# A nanobody against the acetylase RimI

The target is ribosomal protein S18 acetylase RimI from Paenibacillus.

Target sequence: MLRLRKPKRDDPLIYKLIVKELIPQSHLQWDQQQILDDLPDRLGEGVTYVETTRGRFMGFIHVFKHQENLVIDMLAVDSRYQGTGIGSKLLEKAEHYGLLKKCRQSVLLSDYGNEQAKRFYLRHGYHIARFLPSVICYEMTKKL

Starting nanobody, numbered sequentially along the chain: EVQLVESGGGLVQAGGSLRLSCVASGIRVRLHILAWYRQPPGNERDWVATIPRFGTRYADSVKGRFTVSRDNAKNTLYLQMNSLEPEDTATYYCWDENNGIWGQGTLVTVSS

This is the structural model for those sequences.
Amino acid sequence: MLRLRKPKRDDPLIYKLIVKELIPQSHLQWDQQQILDDLPDRLGEGVTYVETTRGRFMGFIHVFKHQENLVIDMLAVDSRYQGTGIGSKLLEKAEHYGLLKKCRQSVLLSDYGNEQAKRFYLRHGYHIARFLPSVICYEMTKKL
Amino acid sequence: EVQLVESGGGLVQAGGSLRLSCVASGIRVRLHILAWYRQPPGNERDWVATIPRFGTRYADSVKGRFTVSRDNAKNTLYLQMNSLEPEDTATYYCWDENNGIWGQGTLVTVSS
């Protein structure tokens, strides 16, 4: 079931997915306690959608508007449910939010070397706009 | 208009510490990918550290000695520099990756 985030219920599970699915792909240094402490503030601007079925937290996406851009801040799907269309469903819902907010394009950072994520976004109409050496990421964009 | 203003540079003995500040206007430091670069005398500008919304990344030459941070309430980026060596002598620049904007720089001189 695709729904809005419920902070008390979902945030511990979102944190677990960040640690499990996002941090290993990142070239950044992450402080797990700092992530836990900052998560409510990071998710407080914009919108977070979650995909869940009874007793199963399958994935989430967090996005916000900055200027004319929909920024895809985080998208993670539990590895047990990857390849089942959950990531596409979350992304499409977030892009619809961007349209309602009058965003002109969607923007994200994809970690260099994460070929699965790069192919996923290319498949959804994103293209690589530039490489950012300081974070070792591609900036990928799509017109909305 | 986006502006970045560095301060806190100066003369310090090897082994000493300095804290650099970069006060931003026209942006929210919370939402941007911000970085420190440095330009040693007679050399090209080198990357030092980056802080996006989460996480940090450091050049190998400064890991364990330098810490990048920000204060969202003061709209300010910081670079805490410890265990300074003469090779750290440079003009230090704040960089906003999102807008491609440099600050004016602050000079750090480390004497032996």

All structures here are computed, as is every judgment of whether a change helps binding; nothing was measured.

## CDR2 and the target's W30 and R42

The first mutant combines F54M and G55Y. The binder's F54 lies against target W30, I35 and R42, while G55 only grazes L28 and Q29. Carrying both substitutions, the binder is predicted to be greatly impaired relative to the reference, meaning the best design so far, here the starting one. It can no longer be placed reliably, so we have no contacts to explain why.

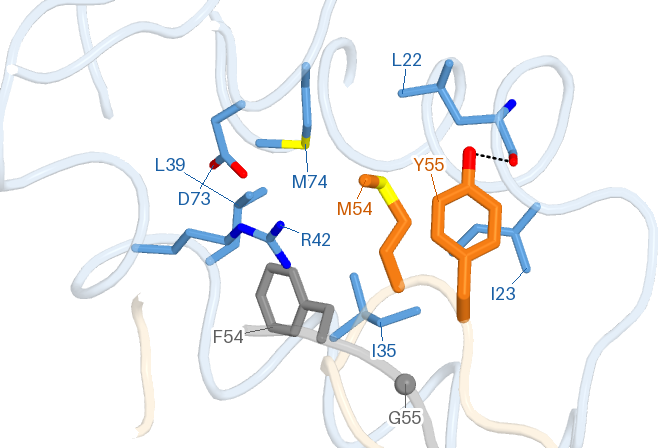
F54M and G55Y near target I35, L39 and R42, with old side chains gray, new ones orange and target residues blue. Each close-up shows one of several predicted models, with close polar atoms joined by dashes; some don't hold up in repeat predictions, and the text doesn't count them.

Next come R53N and F54L. The binder's R53 forms a salt bridge with target D73, touches F64 and hydrogen-bonds to the backbone of R42, despite their like charges. Where these substitutions are made, predicted affinity slips. N53 stays with R42 but gives up D73 and F64, and L54 misses I35. Either loss could matter.

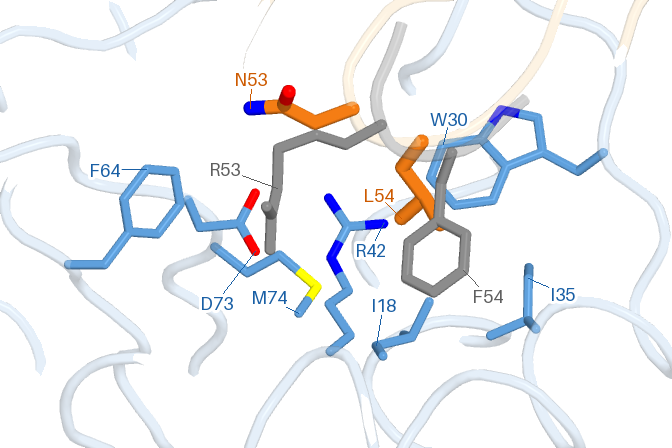
R53N and F54L among target W30, I35, R42 and D73.

G55F is paired with G100E, in CDR3, where the glycine has no stable partner. This mutant is expected to associate far less readily than the reference, and yields no trustworthy complex. Glycine permits backbone angles that other residues resist, so either loop may be distorted.

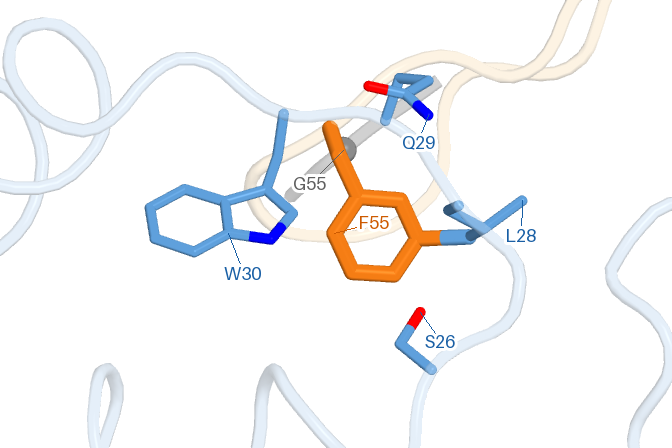
G55F beside target L28, Q29 and W30.

G55F returns with P52F, which replaces a proline resting on target L28. This variant probably binds worse, by prediction. F55 meets L28 and W30, and F52 reaches L109 and V135, but the salt bridge from binder E97 to target R130 disappears. A ring can evidently fit at 55, though perhaps only by shifting the rest of the interface.

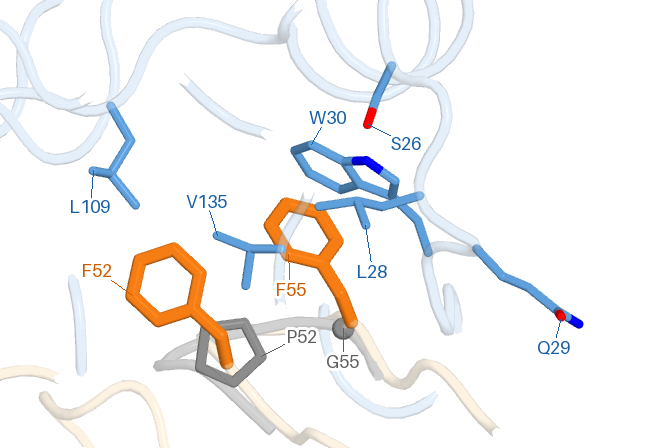
P52F and G55F with target L28, W30, L109 and V135.

## CDR1 and the target's E45 and H66

H32N and I33L alter neighbors in CDR1. H32 hydrogen-bonds to target H66, and I33 just brushes L109, L132 and V135. Together they weaken the modelled interaction. L33 settles against V135, but N32 hardly reaches H66, and that lost bond is a plausible cost.

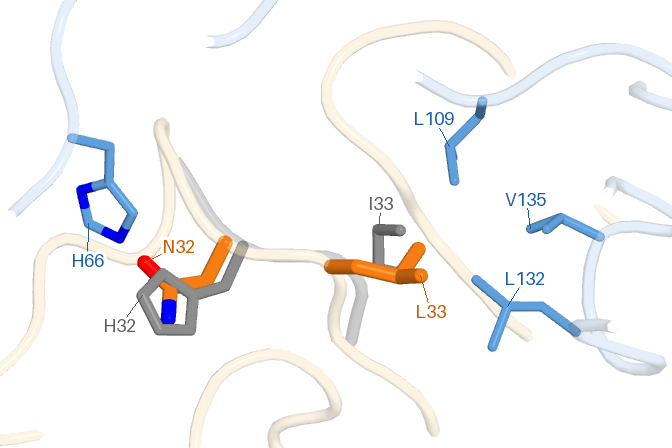
H32N and I33L facing target H66, L109, L132 and V135.

Now take R30P with N98P. The binder's R30 pairs with target E45 and hydrogen-bonds to the backbone of D41; N98 skims R130. Computed binding worsens. P98 gains a backbone hydrogen bond to R130, but P30 holds nothing steadily and E97 loses its salt bridge, which looks like a poor exchange.

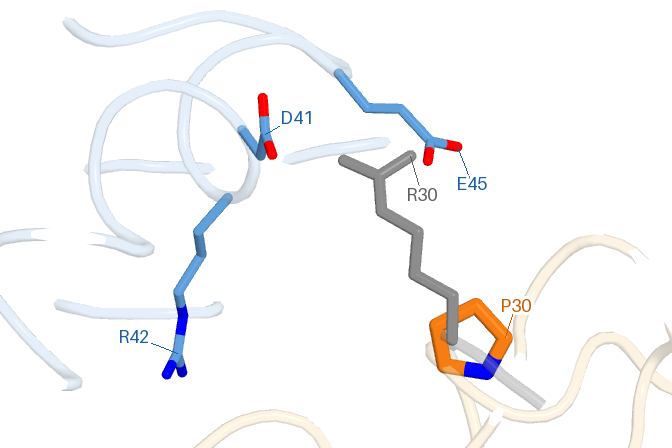
R30P near target D41, R42 and E45.

L31E replaces a leucine lying on target F64, and Y58W a tyrosine at the fringe of Q29. With these, the binder is predicted to be severely impaired. W58 does lean on Q29, but E31 abandons F64 and puts a carboxylate near target E45. I suspect both repulsion and lost hydrophobic contact.

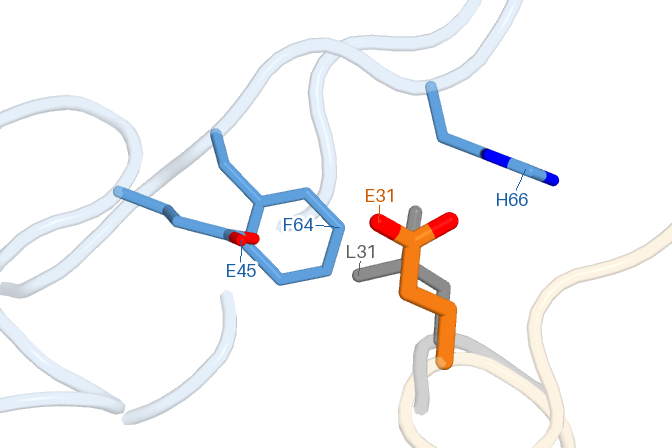
L31E beside target E45, F64 and H66.

## CDR2 and the target's Q29, I35 and S134

F54V shrinks the aromatic residue, while T56H changes one that bonds to target Q29, backbone to backbone. Expected affinity falls. H56 keeps that bond and adds another to Q29, yet V54, like leucine earlier, misses I35. This site seems to favor a larger side chain.

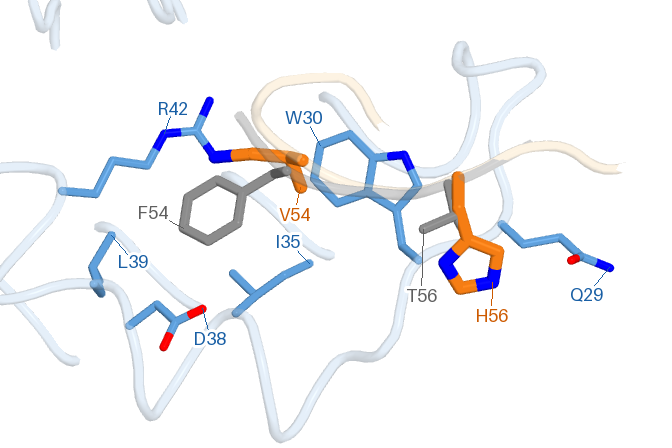
F54V and T56H with target Q29, W30, I35 and R42.

F54D comes with T50Q, whose threonine touches and hydrogen-bonds to target S134. The mutant is modelled as binding far less readily, with no dependable docking arrangement. An aspartate should be unwelcome beside target W30, I35 and the acidic D38, though Q50 may share the blame.

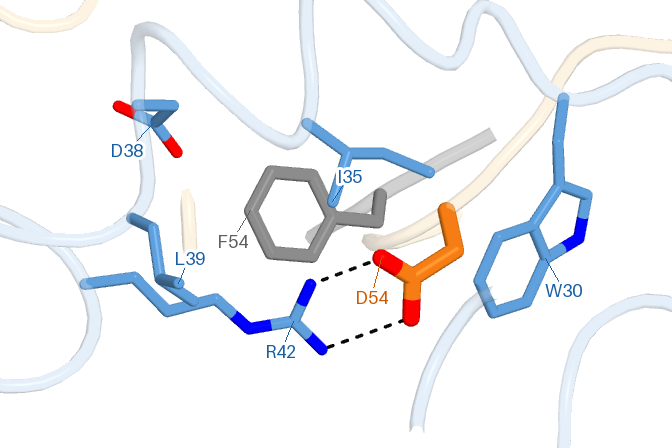
F54D among target W30, I35, D38 and L39.

## Around the target's R42, F64 and H66

R30M removes the arginine that engages target D41 and E45, and N99D changes a CDR3 residue with no regular contact. The prediction is that this variant probably binds better, and it becomes the reference. M30 lies along D41 and R42, with a backbone hydrogen bond to R42, and D99 hydrogen-bonds to H66. Binder L31 extends to R42 and E45, while H32 trades its bond to H66 for packing. Methionine may suit the aliphatic stems of these charged residues, but the two substitutions cannot be credited separately.

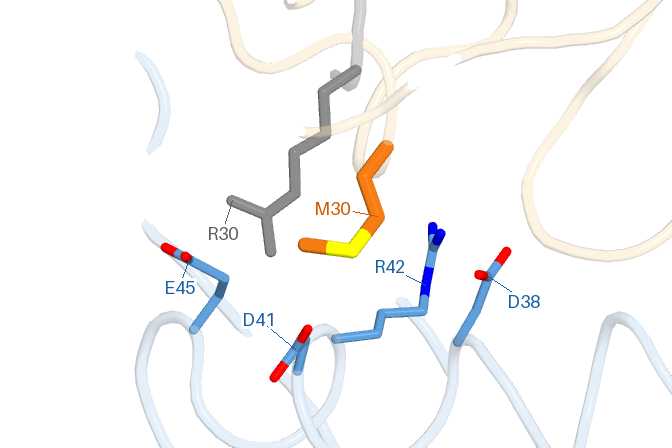
R30M alongside target D38, D41, R42 and E45.

On that background come L31I and T56A. L31 now contacts target R42, E45 and F64, and T56 still has its backbone bond to Q29. The pair weakens the predicted interaction. A56 retains the bond, which needs no side chain, whereas I31 loses R42, possibly because it branches closer to the backbone.

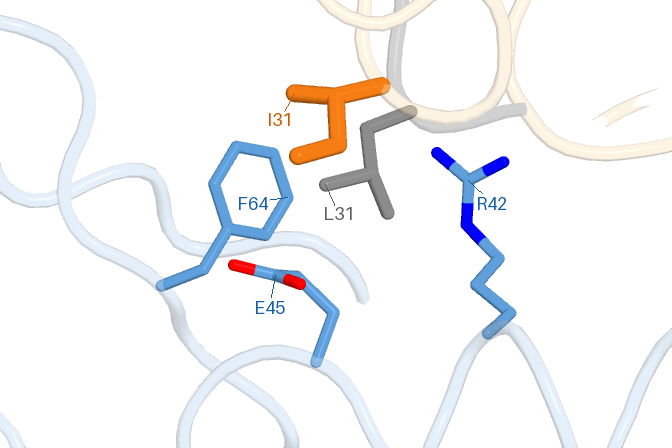
L31I against target R42, E45 and F64.

R53G removes a side chain that now rests on target R42 and D73 and bonds to the D73 backbone. With it, D99N reverts the aspartate at target H66. Computed binding holds, and the reference stays. G53 scarcely reaches R42, but binder F54 picks up D38, and N99 hydrogen-bonds to H66 and Q67. The arginine appears dispensable, unless the two changes offset each other.

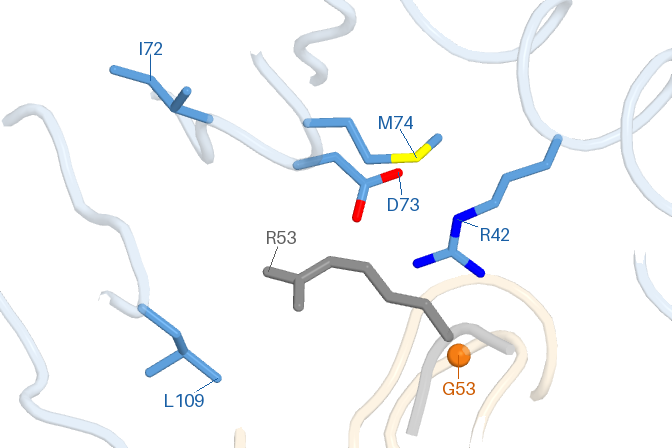
R53G near target R42, D73 and M74.

L31Y and D99H put rings in place of the leucine spanning target R42, E45 and F64 and the aspartate bonded to H66. So equipped, the binder is impaired in predicted binding. Y31 hydrogen-bonds to E45 but loses R42, H99 makes only glancing contact, and binder M30 loses its backbone bond. The added bulk may disturb the fit.

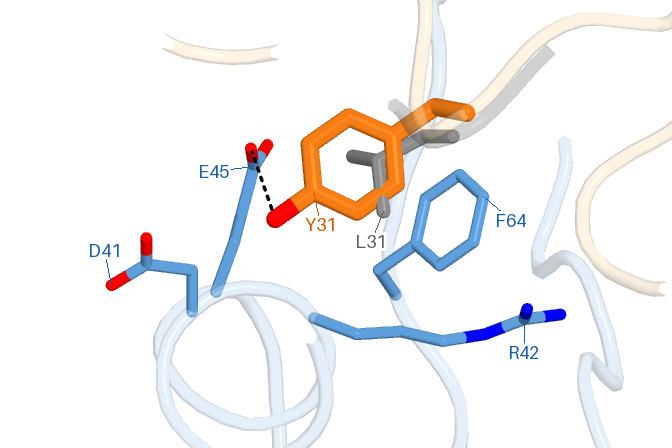
L31Y with target R42, E45 and F64.

R53G appears again, with R28K, which changes an arginine salt-bridged to target E45. Predicted affinity climbs, and both substitutions enter the reference. K28 keeps the salt bridge and also lies against E45, while F54 again gains D38. Since R53G was neutral in its earlier pairing, the lysine is a tempting explanation, but it is never tested alone.

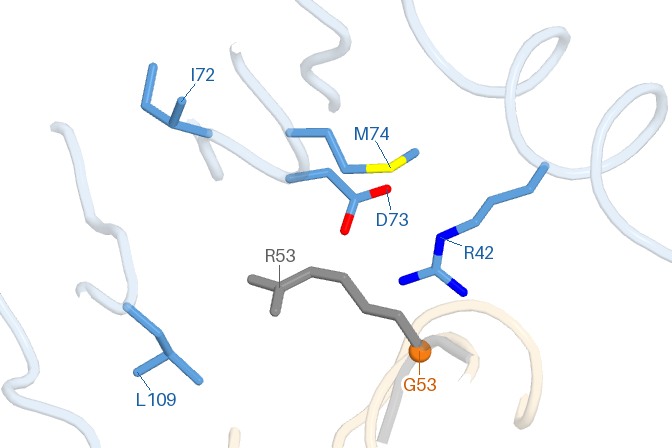
R53G facing target R42, I72, D73 and L109.

## The target's L109 and R130 to V135

In the current reference, binder I33 contacts target L109, and P52 contacts L28 and V135. With I33M and P52V, the mutant is expected to associate more readily, and both are carried forward. M33 reaches L132 and V135, while V52 makes only light contact. A flexible, unbranched side chain may fill this hydrophobic patch better, though the valine could also help by changing the loop's shape.

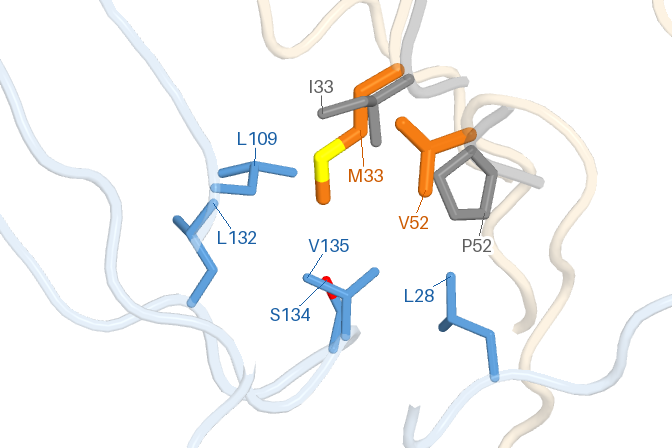
I33M and P52V near target L28, L109, L132 and V135.

M30E and M33T replace both introduced methionines, one lying along target D41, R42 and E45, the other on L132 and V135. This variant probably binds much worse, according to the prediction. E30 keeps the backbone bond to R42 but loses the packing and brings negative charge close to E45; T33 merely grazes L109. Both positions seem to favor a long nonpolar side chain.

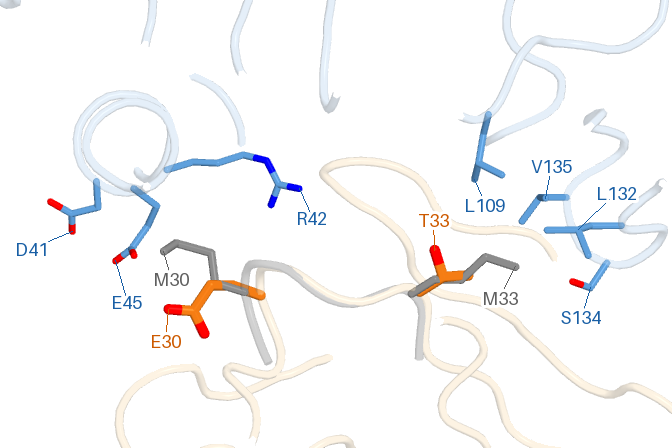
M30E and M33T with target R42, E45, L132 and V135.

H32R changes the histidine resting on target H66, and E97L the glutamate paired with R130. The combination weakens the computed interaction. R32 both touches and hydrogen-bonds to H66, but L97 cannot form a salt bridge and nearly loses R130. That is the likelier cost, although binder M33 also lets go of V135, and D99 of Q67.

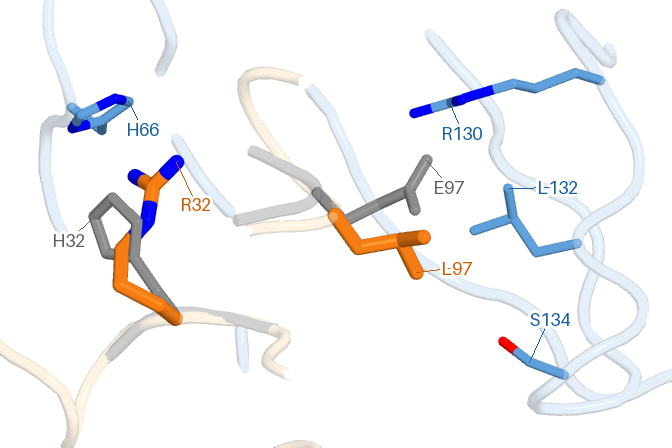
H32R and E97L beside target H66, R130 and L132.

## CDR2 and the target's D73

I51L changes a residue with no lasting target contact, and G53N adds a side chain where glycine only skirts target R42. Modelled binding is essentially unchanged, so neither is kept. N53 touches W30 and R42 and hydrogen-bonds to D73, while binder F54 gains D31 and Q34 but loses M74. Position 53 looks tolerant, which points to F54L as the likelier problem in the earlier R53N mutant.

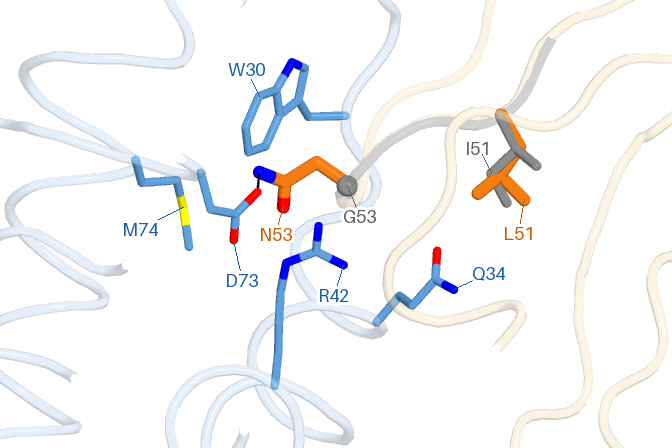
I51L and G53N with target W30, Q34, R42 and D73.

## What the target favors

The best design overall carries R28K, R30M, I33M, P52V, R53G and N99D. Its interface is modelled with confidence, and it is predicted to bind far better than the starting nanobody.

Final sequence: EVQLVESGGGLVQAGGSLRLSCVASGIKVMLHMLAWYRQPPGNERDWVATIVGFGTRYADSVKGRFTVSRDNAKNTLYLQMNSLEPEDTATYYCWDENDGIWGQGTLVTVSS

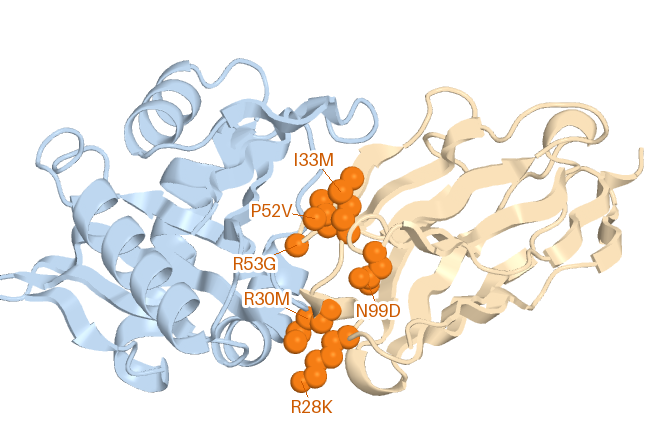
The final complex, with the target pale blue, the binder pale orange and side chains that differ from the start as orange spheres.

Because substitutions always came in pairs, preferences at single positions are inferences. The predictions favor a hydrophobic core: phenylalanine at binder 54 against target W30, I35, L39, R42 and M74, methionine at 30 along D41 and R42, leucine at 31 on F64, and methionine at 33 on L132 and V135.

Around that core they favor a positive residue at binder 28 for target E45, glutamate at 97 for R130, histidine at 32 beside H66, and aspartate or asparagine at 99 for H66 and Q67. The backbone of binder 56 holds target Q29, and R57, never varied, grips the loop from P133 to I136. Position 53 can be as small as glycine.

They disfavor acidic residues at binder 30 and 31, near target E45, smaller or charged replacements for F54, and aromatic residues at 55. An extra hydrogen bond seldom appears to make up for lost packing or a broken salt bridge to R130.